Mutating a nanobody against the NrdR ATP-cone domain

The target is the ATP-cone domain of the transcriptional repressor NrdR from Prochlorococcus marinus.

Target sequence: ISVLKKDGSRELFNKDKLVTGISRACEKTTFSREAIIDFVDSIESQIIQDSNKDIKSSQIGELILKGLRKENEVAYIRYASVYRKFNGVKD

Starting nanobody, numbered sequentially rather than by an antibody scheme: QVQLVESGGGLVQAGGSLRLSCAASGFFFVVEIMYWYRQAPGKEREWVAAIKAISGSTEYADSVKGRFTISRDNAKNTVYLQMNSLKPEDTAVYYCYVDDDPEYWGQGTQVTVSA

All structures and binding outcomes here are computer predictions, and none has been measured.

For this binder, I54→E + S55→N is predicted to hinder binding severely. In the starting design, I54 in CDR2 nestles among the target's F31, F39, G67, L68 and E71, while its neighbor S55 touches target F31 and hydrogen-bonds to E71. The variant has no reliable bound structure. Placing a negative charge in a greasy pocket, beside another glutamate, is probably costly, though the two mutations share the result. The starting design remains the running best.

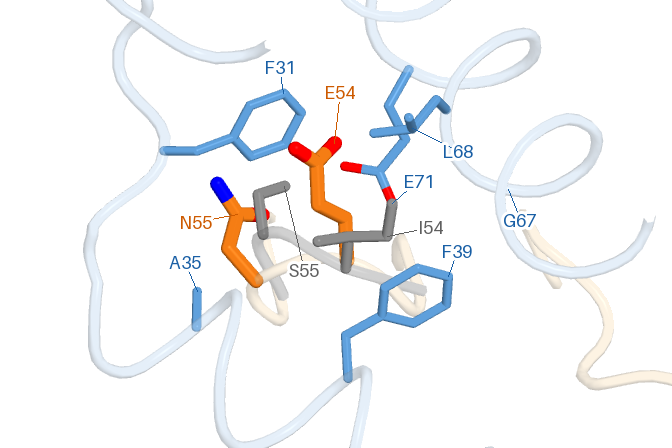
I54→E + S55→N laid onto the earlier pose, with old side chains in gray, new ones in orange and target F31, A35, F39, G67, L68 and E71 in blue. Each close-up shows one of several predicted models, with close polar atoms joined by dashes; the discussion ignores those that don't recur across predictions.

With D99→L, the binder is expected to hold the target about as firmly as before. D99, in CDR3, hydrogen-bonds to target K70 through its backbone, and leucine does the same. A bond made by the main chain can survive a change of side chain, which may be why losing the charge matters so little. The mutation is not kept.

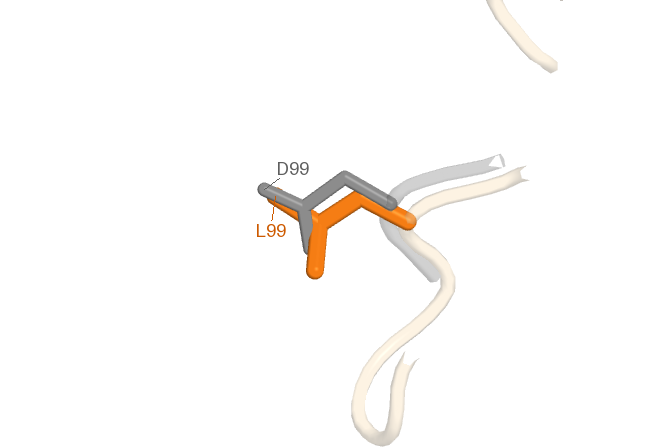
D99→L, with no target residue near enough to draw.

I54→L + D99→E appears to impair predicted binding. Both swaps look mild: leucine is an isomer of isoleucine, and glutamate is aspartate with one more carbon. Yet the model no longer places the binder with confidence, so there is no telling what becomes of the CDR2 pocket contacts or the bond to target K70. The pair is dropped.

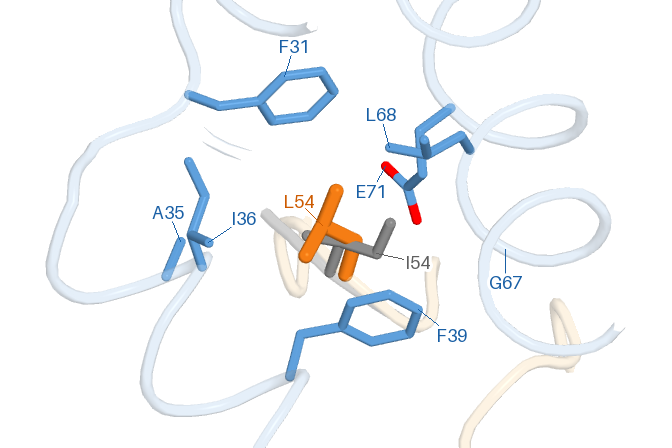
I54→L beside target F31, A35, I36, F39, G67, L68 and E71.

After I54→L alone, the binder is predicted to hold on far more loosely than the running best does, again without a dependable pose. This mutation is therefore enough to do damage without D99→E. Isoleucine branches at the first carbon of its side chain and leucine at the second, so the pocket lined by target F31, F39 and L68 seems to select for shape as well as greasiness.

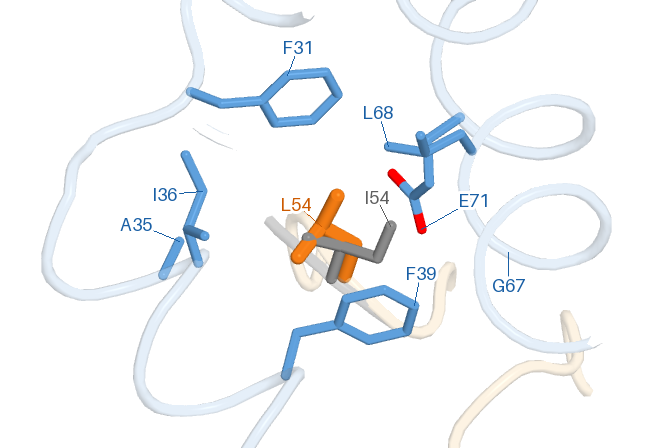
The single mutation I54→L among target F31, A35, I36, F39, G67, L68 and E71.

For this binder, I54→N greatly weakens predicted binding, and no trustworthy complex emerges. Asparagine is close to leucine in outline but ends in a polar amide, which would find few hydrogen-bonding partners among the target's phenylalanines and leucine. It likely offers neither the shape nor the chemistry of isoleucine, and I54 stays.

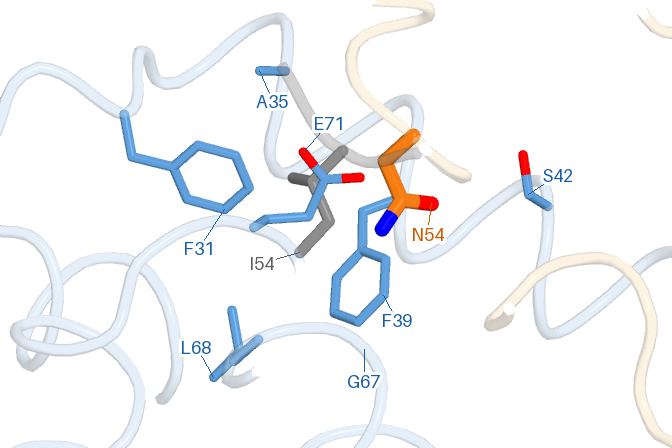
I54→N near target F31, A35, F39, S42, G67, L68 and E71.

With I33→T, the modelled grip on the target is about the same. I33, in CDR1, rests against target K70, which the smaller threonine only grazes. Elsewhere, binder F28 reaches target I47 and binder I54 reaches A35, while binder S55 leaves target F31. These shifts may roughly cancel, and the running best is unchanged.

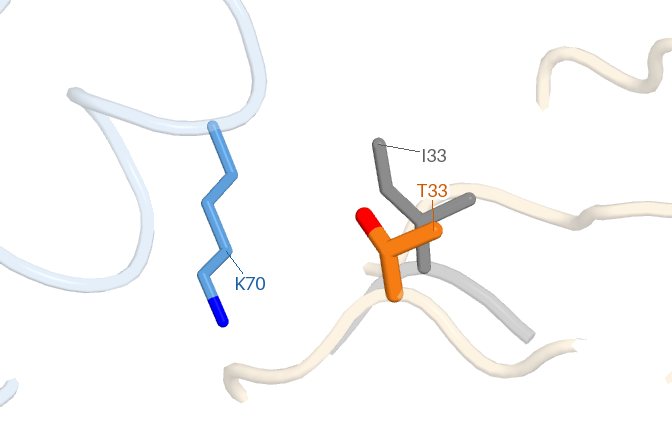
I33→T next to target K70.

F28→L + D100→E appears to impair binding badly in the prediction. The ring of F28, in CDR1, lies against target Q46 and L63, and D100, in CDR3, forms a salt bridge with target K66. The variant cannot be positioned reliably. Leucine may cover too little of the helical surface, or the longer glutamate may misplace its charge, and this pair cannot separate those explanations. Neither mutation is kept.

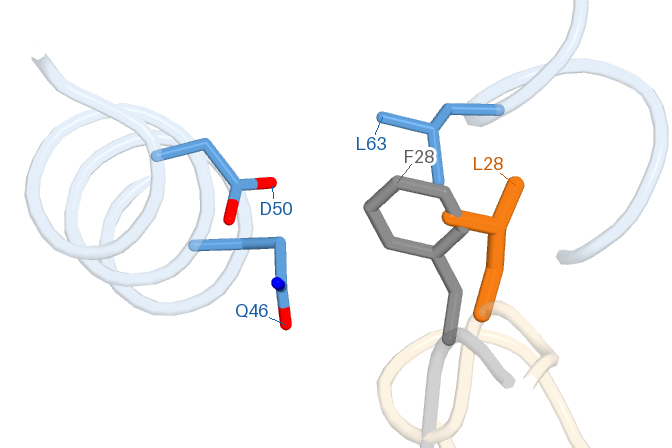
F28→L with target Q46, D50 and L63.

After P102→G, the binder is expected to hold on about as tightly as the running best does. Neither residue makes lasting contact with the target from this CDR3 position. Glycine allows the backbone more freedom than proline, perhaps explaining a new salt bridge between binder D101 and target K66. That bridge brings no clear benefit, and proline stays.

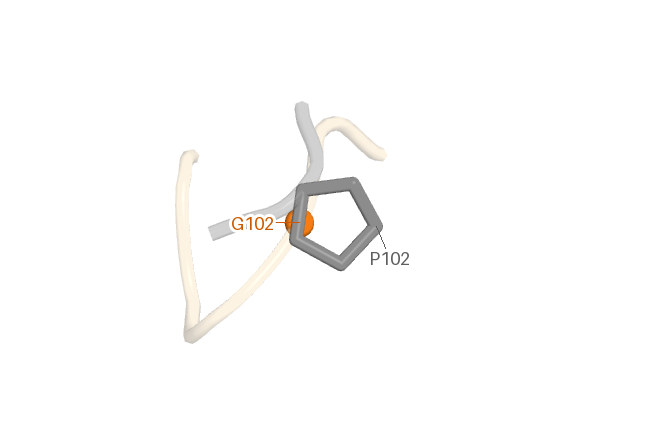
P102→G, with no target residue within drawing range.

For this binder, V30→S + S55→T hinders computed binding. V30, in CDR1, sits against target S42, I43 and Q46. Serine still touches S42 and has a backbone hydrogen bond to Q46, but loses the side-chain packing on I43 and Q46, even as binder V31 picks up I43. Threonine at 55 preserves the contacts with target F31 and E71. The lost nonpolar packing at 30 is the likelier cause, although neither mutation is tested alone, and both are dropped.

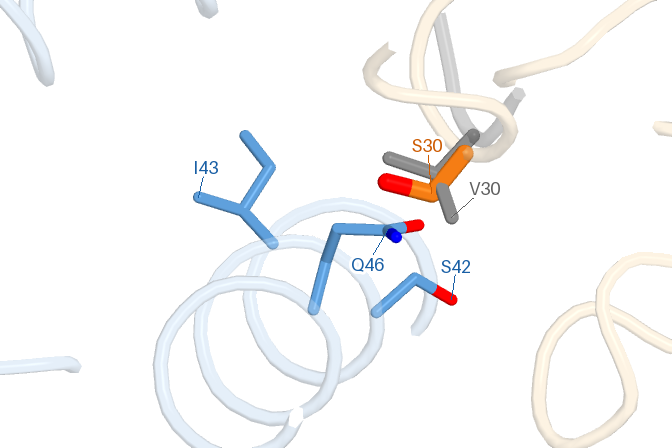
V30→S facing target S42, I43 and Q46.

With K52→Y, the binder is predicted to hold the target just about as firmly. K52, in CDR2, leans on target E71 without forming a salt bridge, and tyrosine leans there too, while binder F28 gains contact with target I47. The position seems to supply surface more than charge. The starting design is still the running best.

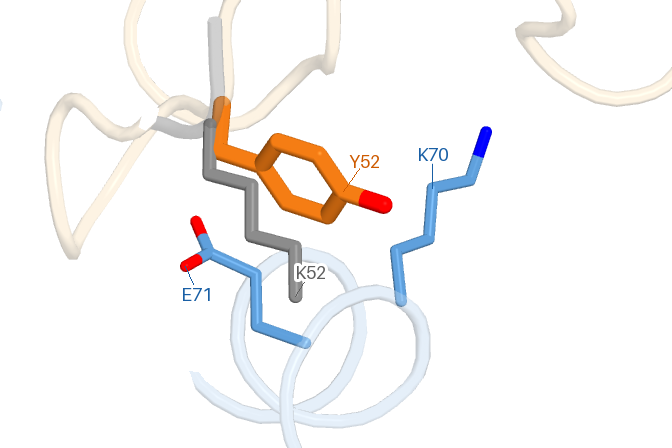
K52→Y alongside target K70 and E71.

E32→L appears to improve predicted binding. E32, in CDR1, forms salt bridges with target K66 and K70, whereas leucine merely brushes K66, and the backbone bond from binder D99 to K70 also disappears. In exchange, binder F28 settles onto target I43 and I47, and binder I33 reaches E71. Exposed salt bridges often contribute little, because water solvates the separate charges well. Giving these up may let CDR1 seat better against the target's hydrophobic side chains. This variant becomes the running best.

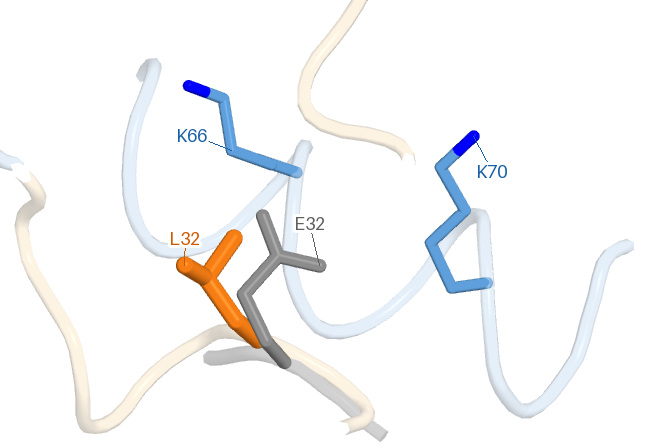
E32→L near target K66 and K70.

After V31→A, the modelled binder holds on more loosely than the new running best does. Binder V31, in CDR1, spans target F39, L63 and K66, and alanine keeps L63 and K66 but falls short of F39. The loop's contacts also shift: binder F28 trades target I43, Q46 and I47 for K66, and binder V30 meets L63. Valine probably both fills space and keeps its neighbors in position, so it stays.

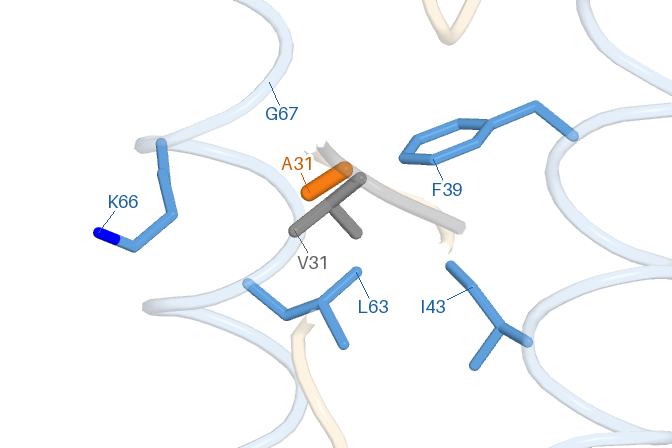
V31→A among target F39, I43, L63, K66 and G67.

For this binder, I54→F is predicted to hinder binding. Phenylalanine keeps the pocket contacts and the backbone bond to target E71, and even extends to target I64. However, binder V31 loses its hold on target F39 and K66, a loss that a new backbone bond from binder D100 to K66 does not seem to repay. The larger ring may fit only by nudging CDR1 away. Isoleucine is retained.

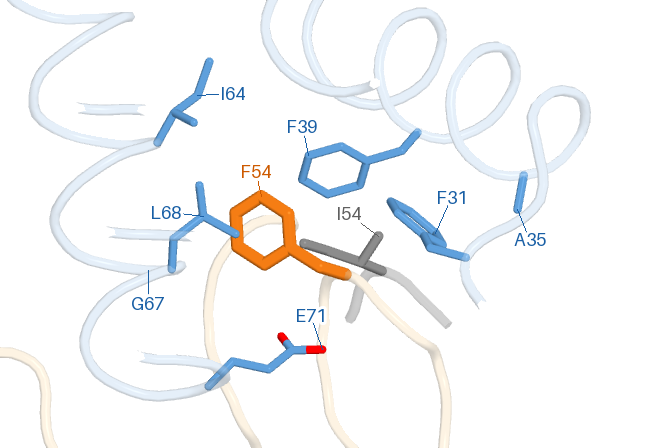
I54→F surrounded by target F31, A35, F39, I64, G67, L68 and E71.

With I33→T + G56→K, the binder is expected to hold the target more firmly. Threonine keeps the contact with target K70 and gives up E71, while binder L32 now rests properly on K66. Position 56, in CDR2, has no stable target contact as either glycine or lysine. I33→T was neutral earlier, but that was before E32→L, so the gain could come from either mutation or their combination. The contacts do not clearly explain it. Both are carried forward in the new running best.

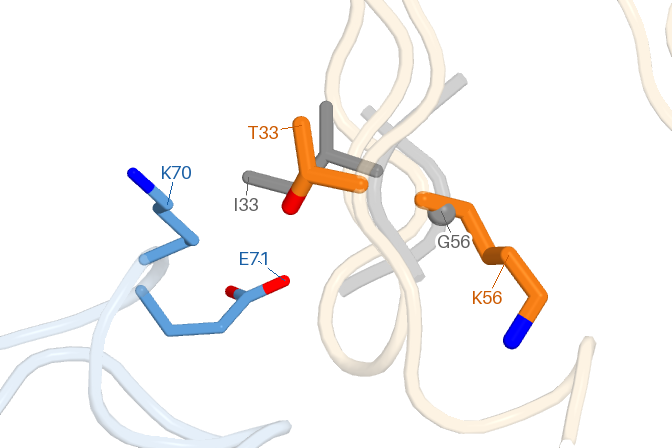
I33→T + G56→K, with target K70 and E71.

F29→M appears to impair binding in the model. F29, in CDR1, only skims target Q46, and methionine makes no lasting contact. The larger changes are nearby: binder F28 loses target I43, binder V30 loses its backbone bond to Q46, and binder T33 loses K70. The ring may brace the loop that presents these residues, a job a flexible methionine would do less well. F29 is kept.

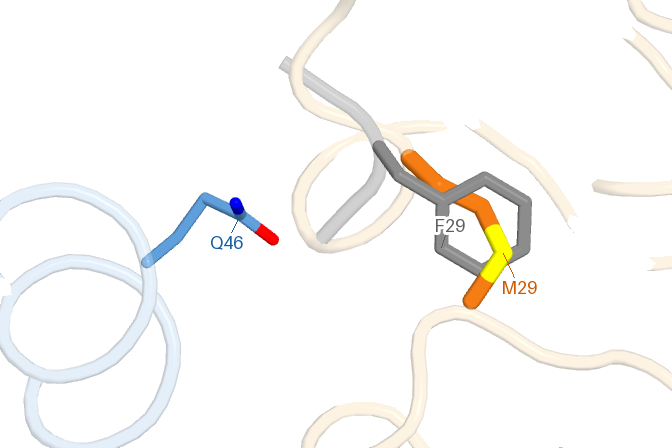
F29→M close to target Q46.

After V30→H, the binder is predicted to hold on much more loosely than the running best does. Histidine stays against target S42 and Q46 and adds a hydrogen bond to the S42 backbone, while binder F27 gains a backbone bond to Q46. But the contact with target I43 is gone, as are the framework hydrogen bonds from binder A75 to target Q49 and from binder N77 to Q46. Like serine, histidine misses I43, suggesting that this spot suits a compact nonpolar residue. The mutation is dropped.

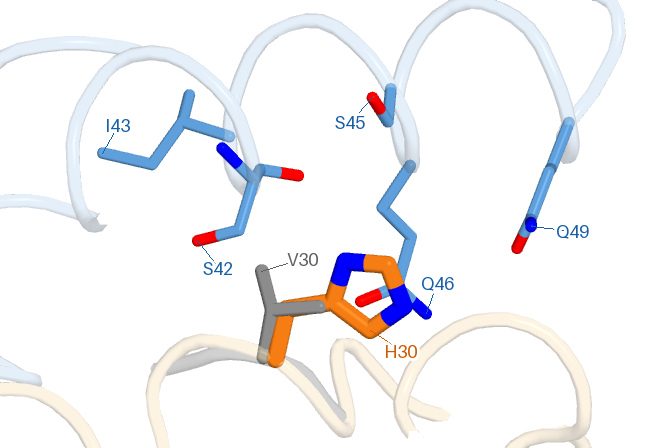
V30→H against target S42, I43, S45, Q46 and Q49.

The best design overall carries E32→L + I33→T + G56→K. Its predicted binding is far better than the starting design's, and its modelled interface is moderately confident.

Final sequence: QVQLVESGGGLVQAGGSLRLSCAASGFFFVVLTMYWYRQAPGKEREWVAAIKAISKSTEYADSVKGRFTISRDNAKNTVYLQMNSLKPEDTAVYYCYVDDDPEYWGQGTQVTVSA

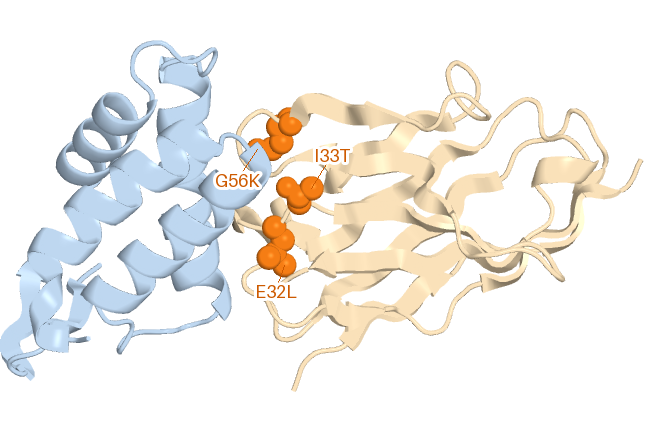
The final complex, with the target in pale blue, the binder in pale orange and side chains that differ from the start as orange spheres.

Against this target, the predictions favor closely fitted hydrophobic side chains. Binder position 54 wants isoleucine in the pocket formed by target F31, A35, F39, G67, L68 and E71, since charged, polar, differently branched and larger replacements all fare worse. In CDR1, they favor valine at 30 against target S42, I43 and Q46, valine at 31 against F39, I43, L63 and K66, and phenylalanine at 29, probably as loop support. Binder F28 covers target I43, Q46, I47 and L63 and looks worth keeping, though it is only ever changed as part of a pair.

Polar contacts surround this core in the final model. Binder A53, I54 and S55 hydrogen-bond to target E71, framework A75 and N77 bond to Q49 and Q46, and D99 and D100 pair with target K70 and K66. Even so, leucine is favored over glutamate at binder position 32, and T33 with K56 is favored as a pair, while 52, 99 and 102 each tolerate the single swap tried alone. The predictions argue against shrinking V31, putting polar residues at 30 or 54, and gaining a hydrogen bond or salt bridge at the expense of snug nonpolar packing.